Biochemist: The target is a DUF1428 domain-containing protein.

Target sequence: MSNAGTSGSSSFKDKIPRNHIEIFLYRAPTKNHDAMMEVNRKSRDFFMKHGASSFEVFSLENRENIMEFVNLSKTISASEEEEVWLEIQSYRDAEHVKEFSKSMEGDTSIESLYKEFTQLITPGSVVSFGGFNKLVQVSFDS

Starting minibinder sequence: GKRKYLVALSRFRNFILDVAEEYKLSDETEQEMFAALKEYSRSLQIVVAAGSDKPGEPDALTEAEAEAKLEELMKETEAKIKKILDEALAAR

Predicted complex (target, then binder):
Amino acid sequence: MSNAGTSGSSSFKDKIPRNHIEIFLYRAPTKNHDAMMEVNRKSRDFFMKHGASSFEVFSLENRENIMEFVNLSKTISASEEEEVWLEIQSYRDAEHVKEFSKSMEGDTSIESLYKEFTQLITPGSVVSFGGFNKLVQVSFDS
Amino acid sequence: GKRKYLVALSRFRNFILDVAEEYKLSDETEQEMFAALKEYSRSLQIVVAAGSDKPGEPDALTEAEAEAKLEELMKETEAKIKKILDEALAAR
Repeated sequence: MSNAGTSGSSSFKDKIPRNHIEIFLYRAPTKNHDAMMEVNRKSRDFFMKHGASSFEVFSLENRENIMEFVNLSKTISASEEEEVWLEIQSYRDAEHVKEFSKSMEGDTSIESLYKEFTQLITPGSVVSFGGFNKLVQVSFDS
Repeated sequence: GKRKYLVALSRFRNFILDVAEEYKLSDETEQEMFAALKEYSRSLQIVVAAGSDKPGEPDALTEAEAEAKLEELMKETEAKIKKILDEALAAR
């Protein structure tokens, strides 16, 4: 009796793991740049361990006024001795963020990781913008 | 440990999103609840950064002092969010 299966191709939906993002901005002293890189690599590994689809960090490159646009560095009150960091986490959807939260609750390493992070940033400077859903995904899933 | 106070961030966020959707709360009410959460997050960063790991500094927070402060902040934040919700539901 022969195998009558279809091809090994996965469905289109198996390749859409990143329809939701969470965004954070924060300040850290420039002198802490290398340590911040290391802590954020550990954070990446922690987030990926608990199921985030990606974890990426960026630094703000240009702090000069650009025409009439809101100046981000001034908005977050960054001094000349600080850098502005942008963190973007991606997830399948908003429900995946809840799954991530439940998974990470059982991991004691978050305590020391958060402590390292807060000792390197300007404490209290983290701004969260909440979550964003991909618009194309909404037109297919609604 | 301090894990429960970190977990509380996500629990509060999810609670606010869930009740705002379930009860169709106004944007203003939702914003008030998130303002309370934002202040909790800010205070958490500050307290954790002030922890007793500073070498040779007697004026840093001890671990016990930091935990007591975090417990107070978490309970205060929970109460604020529940009060905002209760008042919004009572006005209906």

Structural biologist: Every structure and outcome here comes from prediction rather than measurement.

Biochemist: The first round is Q45V, in the binder's second helix. Q45 hydrogen-bonds to the backbone of target G124, S125 and V126. True or false: compared with the starting design, our reference, this substitution changes binding very little.

Structural biologist: False; predicted binding deteriorates sharply, and the variant cannot be placed reliably on the target. Valine is short and has no amide, so it probably leaves that loop's backbone without a partner.

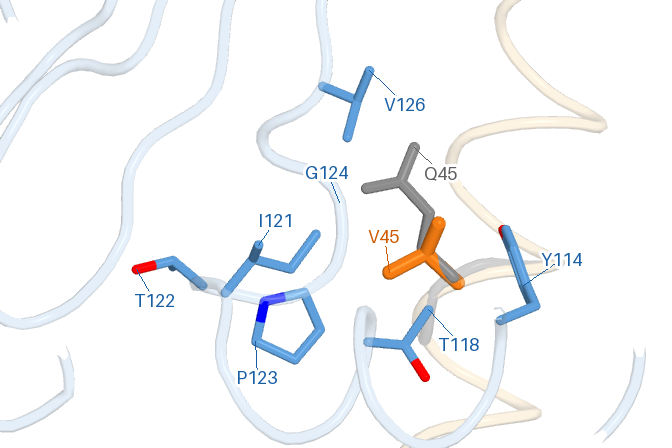
Q45V laid onto the reference pose near target P123, G124 and V126, with the old side chain gray, the new one orange and target residues blue. These views use one predicted model apiece and draw its polar contacts as dashes; the discussion ignores those that don't recur across predictions.

Biochemist: Next door, binder L44 rests against target Y114. Is L44Y worth pursuing?

Structural biologist: No, it is predicted to bind far worse. No dependable arrangement of the complex emerges. The space beside target Y114 may be too tight for a rigid aromatic ring.

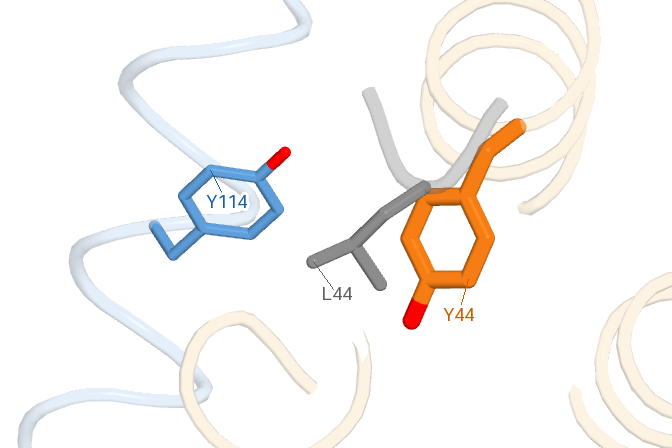
L44Y beside target Y114.

Biochemist: In the binder's first helix, D18 forms a salt bridge with target K98. Does D18E improve complementarity?

Structural biologist: No, modelled binding worsens. E18 keeps the charge but makes no lasting contact with the target. Its extra methylene probably carries the carboxylate out of position.

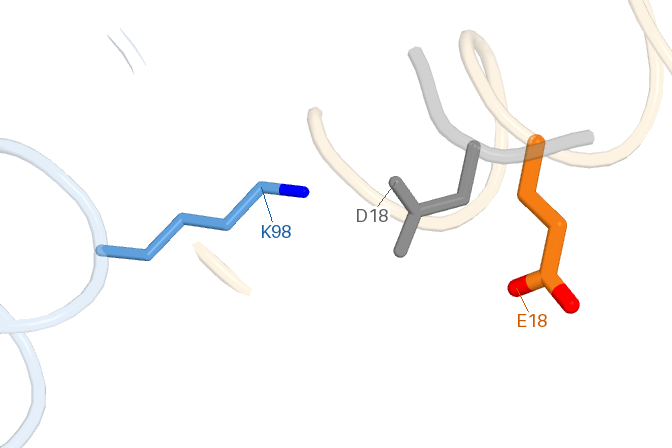
D18E near target K98.

Biochemist: On the same helix, R11 grazes target E105 and N14 lies against target K98. Would you keep R11K/N14Q or drop it?

Structural biologist: Drop it; predicted binding suffers badly. Both substitutions are conservative, yet the binder's placement becomes uncertain. Side-chain reach may matter here, but neither change can be blamed individually.

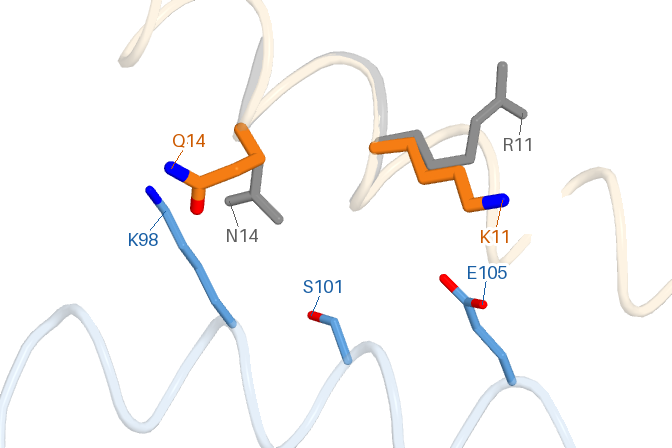
R11K/N14Q laid onto the reference pose near target K98, S101 and E105.

Biochemist: Binder V48, in the second helix, touches target Y114, K115 and T118. Does V48I reduce binding?

Structural biologist: Yes, it reduces computed binding. I48 still meets target Y114 and K115 but loses T118, suggesting that the extra methyl group disturbs a close fit. The starting design remains the reference.

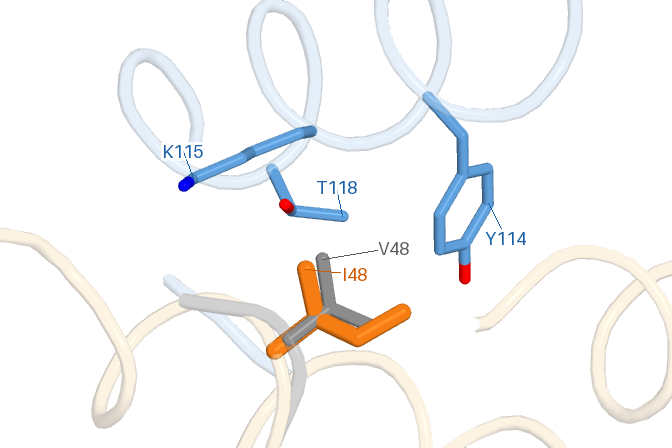
V48I against target Y114, K115 and T118.

Biochemist: K2, in the loop at the binder's N-terminus, only brushes target E111. Does K2F do anything to binding at all?

Structural biologist: Yes, it strengthens predicted binding, and this variant becomes the reference. F2 lies against target E111, Y114 and K115, and its backbone hydrogen-bonds to E111. Covering the tyrosine and the hydrocarbon parts of those charged side chains is probably worth more than a glancing charge attraction.

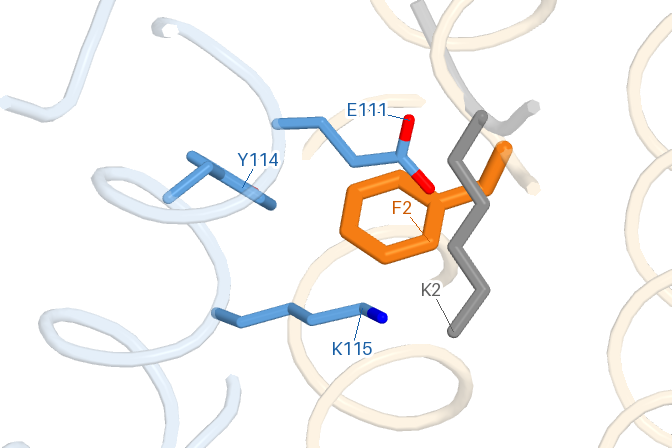
K2F beside target E111, Y114 and K115.

Biochemist: Now L44Y/Q45S, where the binder's leucine meets target Y114 and its glutamine holds the backbone of target G124 to V126. True or false: binding changes very little from the reference.

Structural biologist: False; computed binding falls steeply, with no trustworthy bound arrangement. L44Y already does badly alone, so the serine's share is unknown. It is polar, but probably too short to replace glutamine's hydrogen bonds.

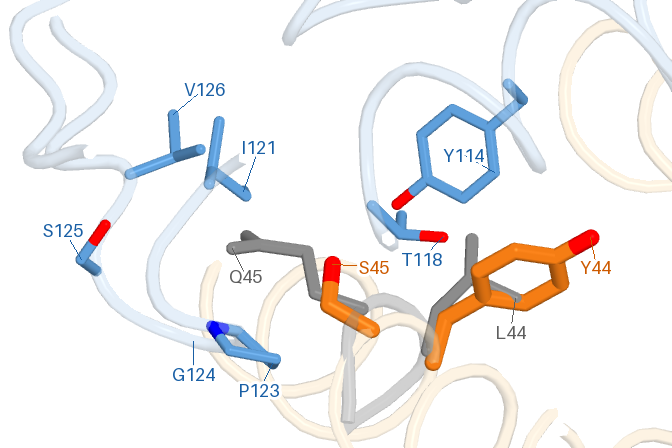
L44Y/Q45S laid onto the reference pose near target Y114, G124, S125 and V126.

Biochemist: Also in the second helix, K38 has no stable contact, while A49 touches target T118 and P123 and hydrogen-bonds through its backbone to target Q119. Is K38Q/A49L worth pursuing?

Structural biologist: No, it is expected to bind much worse. Q38 hydrogen-bonds to the backbone of target S128, and L49 meets target Q119 and P123. Binder R3 gains target E111, but binder V48 loses target T118 and binder S52 loses target Q119. Leucine may wedge the surfaces apart, though this round cannot separate the substitutions.

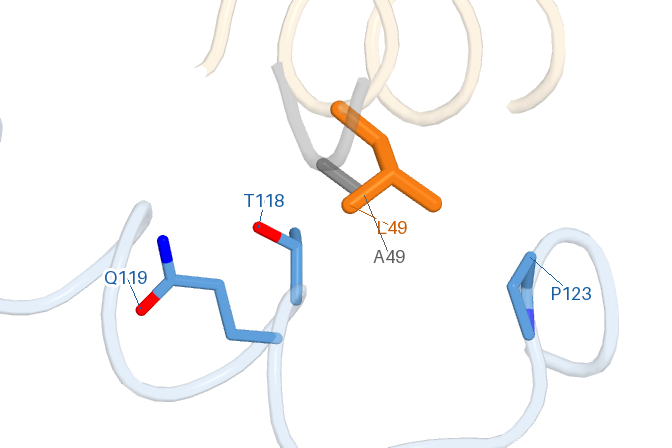
A49L among target T118, Q119 and P123.

Biochemist: L6, in the binder's first helix, nestles against target I110 and Y114. Does L6F improve complementarity?

Structural biologist: No, predicted binding worsens greatly. The complex is too uncertain to read contacts from. Phenylalanine is hydrophobic too, so its size and flat shape are the likelier problem.

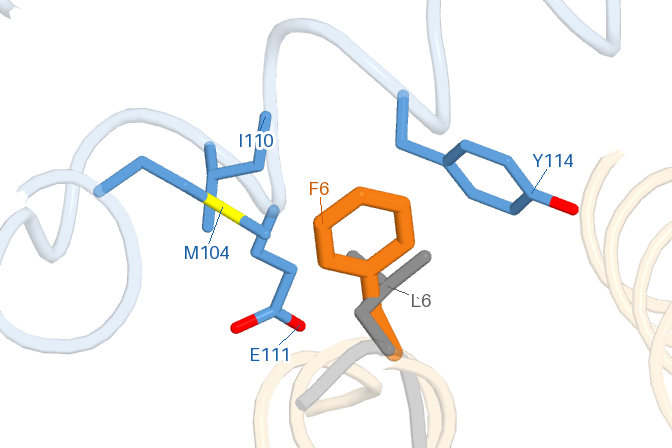
L6F near target M104, I110, E111 and Y114.

Biochemist: The next round is K38Q/D53K. Binder K38 has no regular partner, and D53, in a binder loop, hydrogen-bonds to target Q119. Keep it or drop it?

Structural biologist: Keep it; modelled binding improves, and the reference now carries K2F/K38Q/D53K. Q38 only skims target V127 and S128, and K53 holds no contact, so the contacts don't explain the gain, and neither substitution gets sole credit. Since Q38 is tolerated here, A49L looks the likelier culprit in the earlier pair.

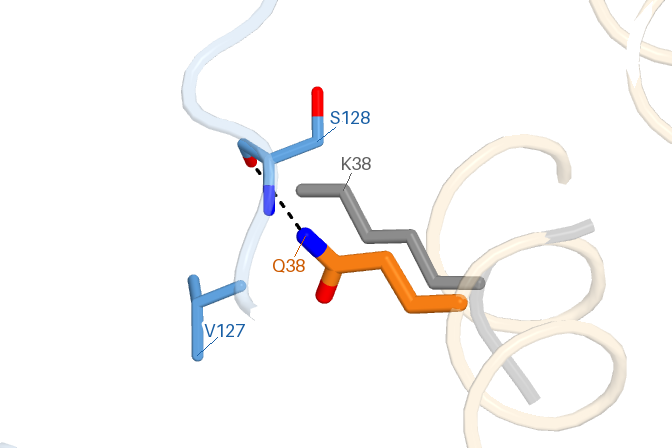
K38Q near target V127 and S128.

Biochemist: Back to binder L44, against target Y114. Does L44D reduce binding?

Structural biologist: Yes, the predicted reduction is large. D44 still touches target Y114 and even hydrogen-bonds to it. However, binder Q45 loses target P123, binder S52 loses target K115, and binder E63 comes near the like charge of target E111. Partly burying a carboxylate probably costs more than the hydrogen bond repays. With L44Y, this suggests a site for a medium-sized nonpolar side chain.

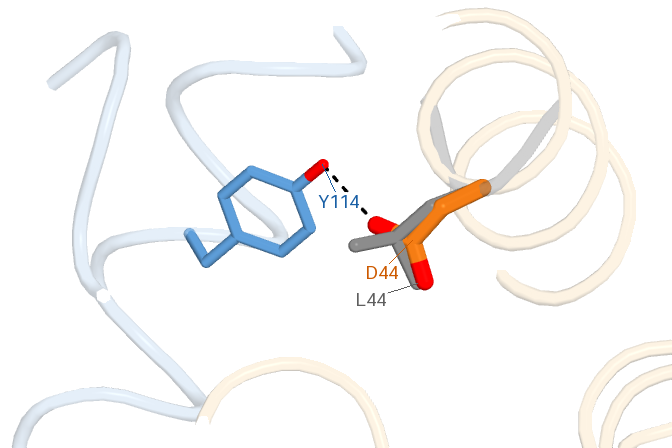
L44D beside target Y114.

Biochemist: In the first helix, R3 hydrogen-bonds to the backbone of target E105 and lies along target T108 and I110. In this reference, binder R11 forms a salt bridge with that same E105. Does R3Y/R11P do anything to binding?

Structural biologist: Yes, it severely weakens computed binding. Y3 hydrogen-bonds to the backbone of target G106 and D107 and also touches T108, I110 and E111, but P11 has no partner. Binder V7 loses target E105, binder R13 its salt bridge to target E22, and binder Q45 its hydrogen bond to target V126. Proline may distort the helix, although the tyrosine's own effect remains unknown.

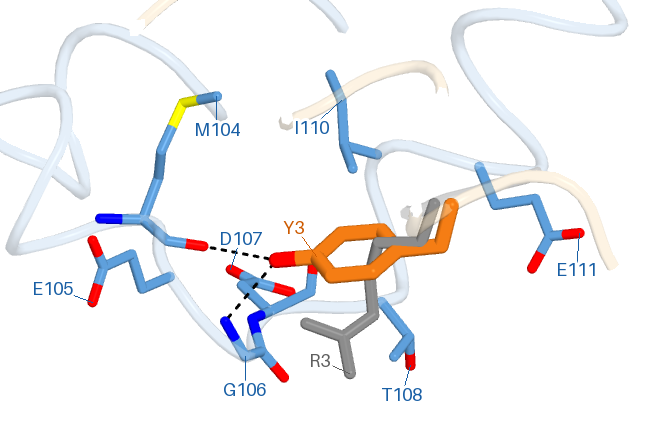
R3Y near target E105, G106, D107, T108 and I110.

Biochemist: Take that salt bridge between R13, in the binder's first helix, and target E22. True or false: R13I changes binding very little.

Structural biologist: False; predicted binding deteriorates. I13 makes no persistent contact, while binder R3 loses target I110 and binder V48 loses target T118. Isoleucine presumably lacks both the reach and the charge to engage the glutamate on the target's strand.

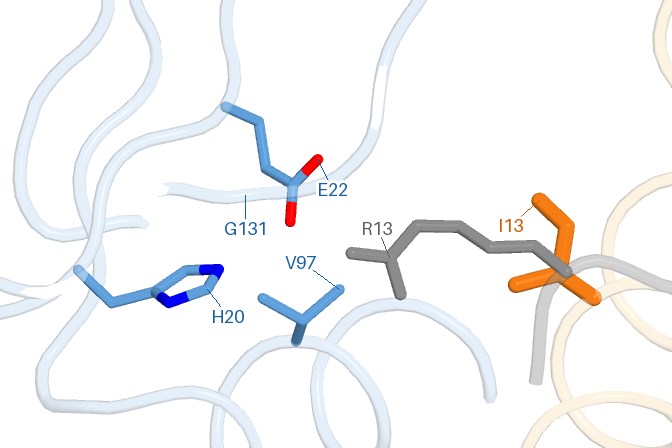
R13I near target H20, E22 and V97.

Biochemist: I46, in the binder's second helix, sits against target P123 and G124. Is I46S worth pursuing?

Structural biologist: No, modelled binding is far worse. S46 no longer holds the loop, and neighbouring binder Q45 loses its contact with target P123 and its hydrogen bond to target S125. Isoleucine's nonpolar bulk probably covers the proline and helps keep the glutamine aligned.

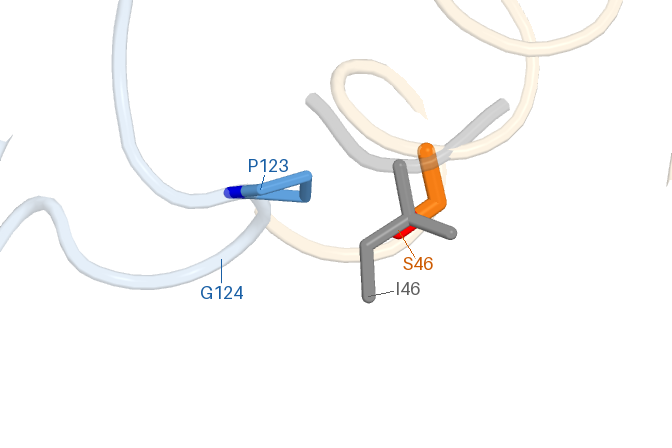
I46S beside target P123 and G124.

Biochemist: Returning to binder R13 and its partner, target E22, does R13W improve complementarity?

Structural biologist: No, computed binding worsens. W13 touches target G130, but the salt bridge is gone, and binder N14 loses target K98. As with isoleucine, hydrophobic bulk seems a poor replacement for the charge pair.

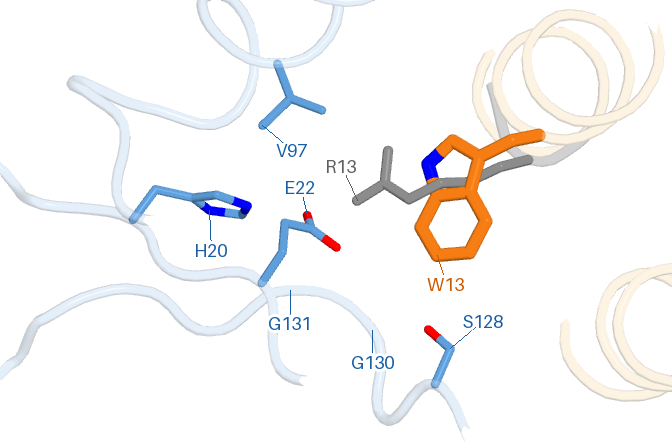
R13W near target H20, E22, V97 and G130.

Biochemist: S10, in the binder's first helix, makes only faint contact with target S101, M104 and E105. Would you keep S10Y or drop it?

Structural biologist: Keep it; predicted binding improves, making this the reference. Y10 settles against target F100, S101 and M104. Binder R13 also gains contact with target V97, and binder N14 hydrogen-bonds to target S101. The ring probably fills space that serine leaves empty along this target helix.

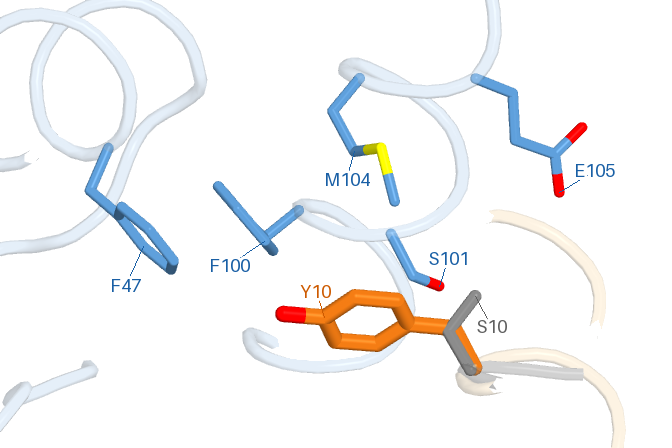
S10Y among target F47, F100, S101, M104 and E105.

Biochemist: Which design ranks best overall?

Structural biologist: The one carrying K2F/S10Y/K38Q/D53K. It is predicted to bind far better than the start, and its interface is modelled with confidence.

Final sequence: GFRKYLVALYRFRNFILDVAEEYKLSDETEQEMFAALQEYSRSLQIVVAAGSKKPGEPDALTEAEAEAKLEELMKETEAKIKKILDEALAAR

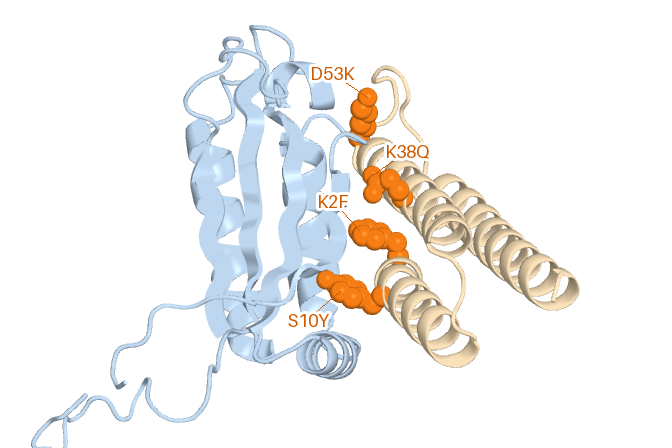
The whole final complex, with the target pale blue, the binder pale orange and the side chains that differ from the start as orange spheres.

Biochemist: So what does this target want from a binder?

Structural biologist: The predictions favor nonpolar cover around target Y114: an aromatic ring at binder position 2, leucines at 6 and 44, and valine at 48. They also favor tyrosine at binder position 10, against target F100 and M104.

Along the target loop from P123 to V126, they favor binder Q45 for hydrogen bonds to the backbone, supported by hydrophobic I46 and probably a small residue at 49. In the final model, binder Q38 adds hydrogen bonds to the backbone of target V126 and S128, though its benefit is not separated from that of binder K53.

Charged side chains need the right reach. Binder R13 pairs with target E22, binder D18 with target K98, and binder R11 with target E105, whose backbone also accepts a hydrogen bond from binder R3.

The predictions argue against enlarging binder positions 6, 44 and 48, putting an acid at 44, shrinking 45 or 46, lengthening 18, or trading the charge at 13 for hydrophobic bulk. Proline within the first helix is probably also best avoided. Added bulk fares best where the original side chain hardly reaches the target.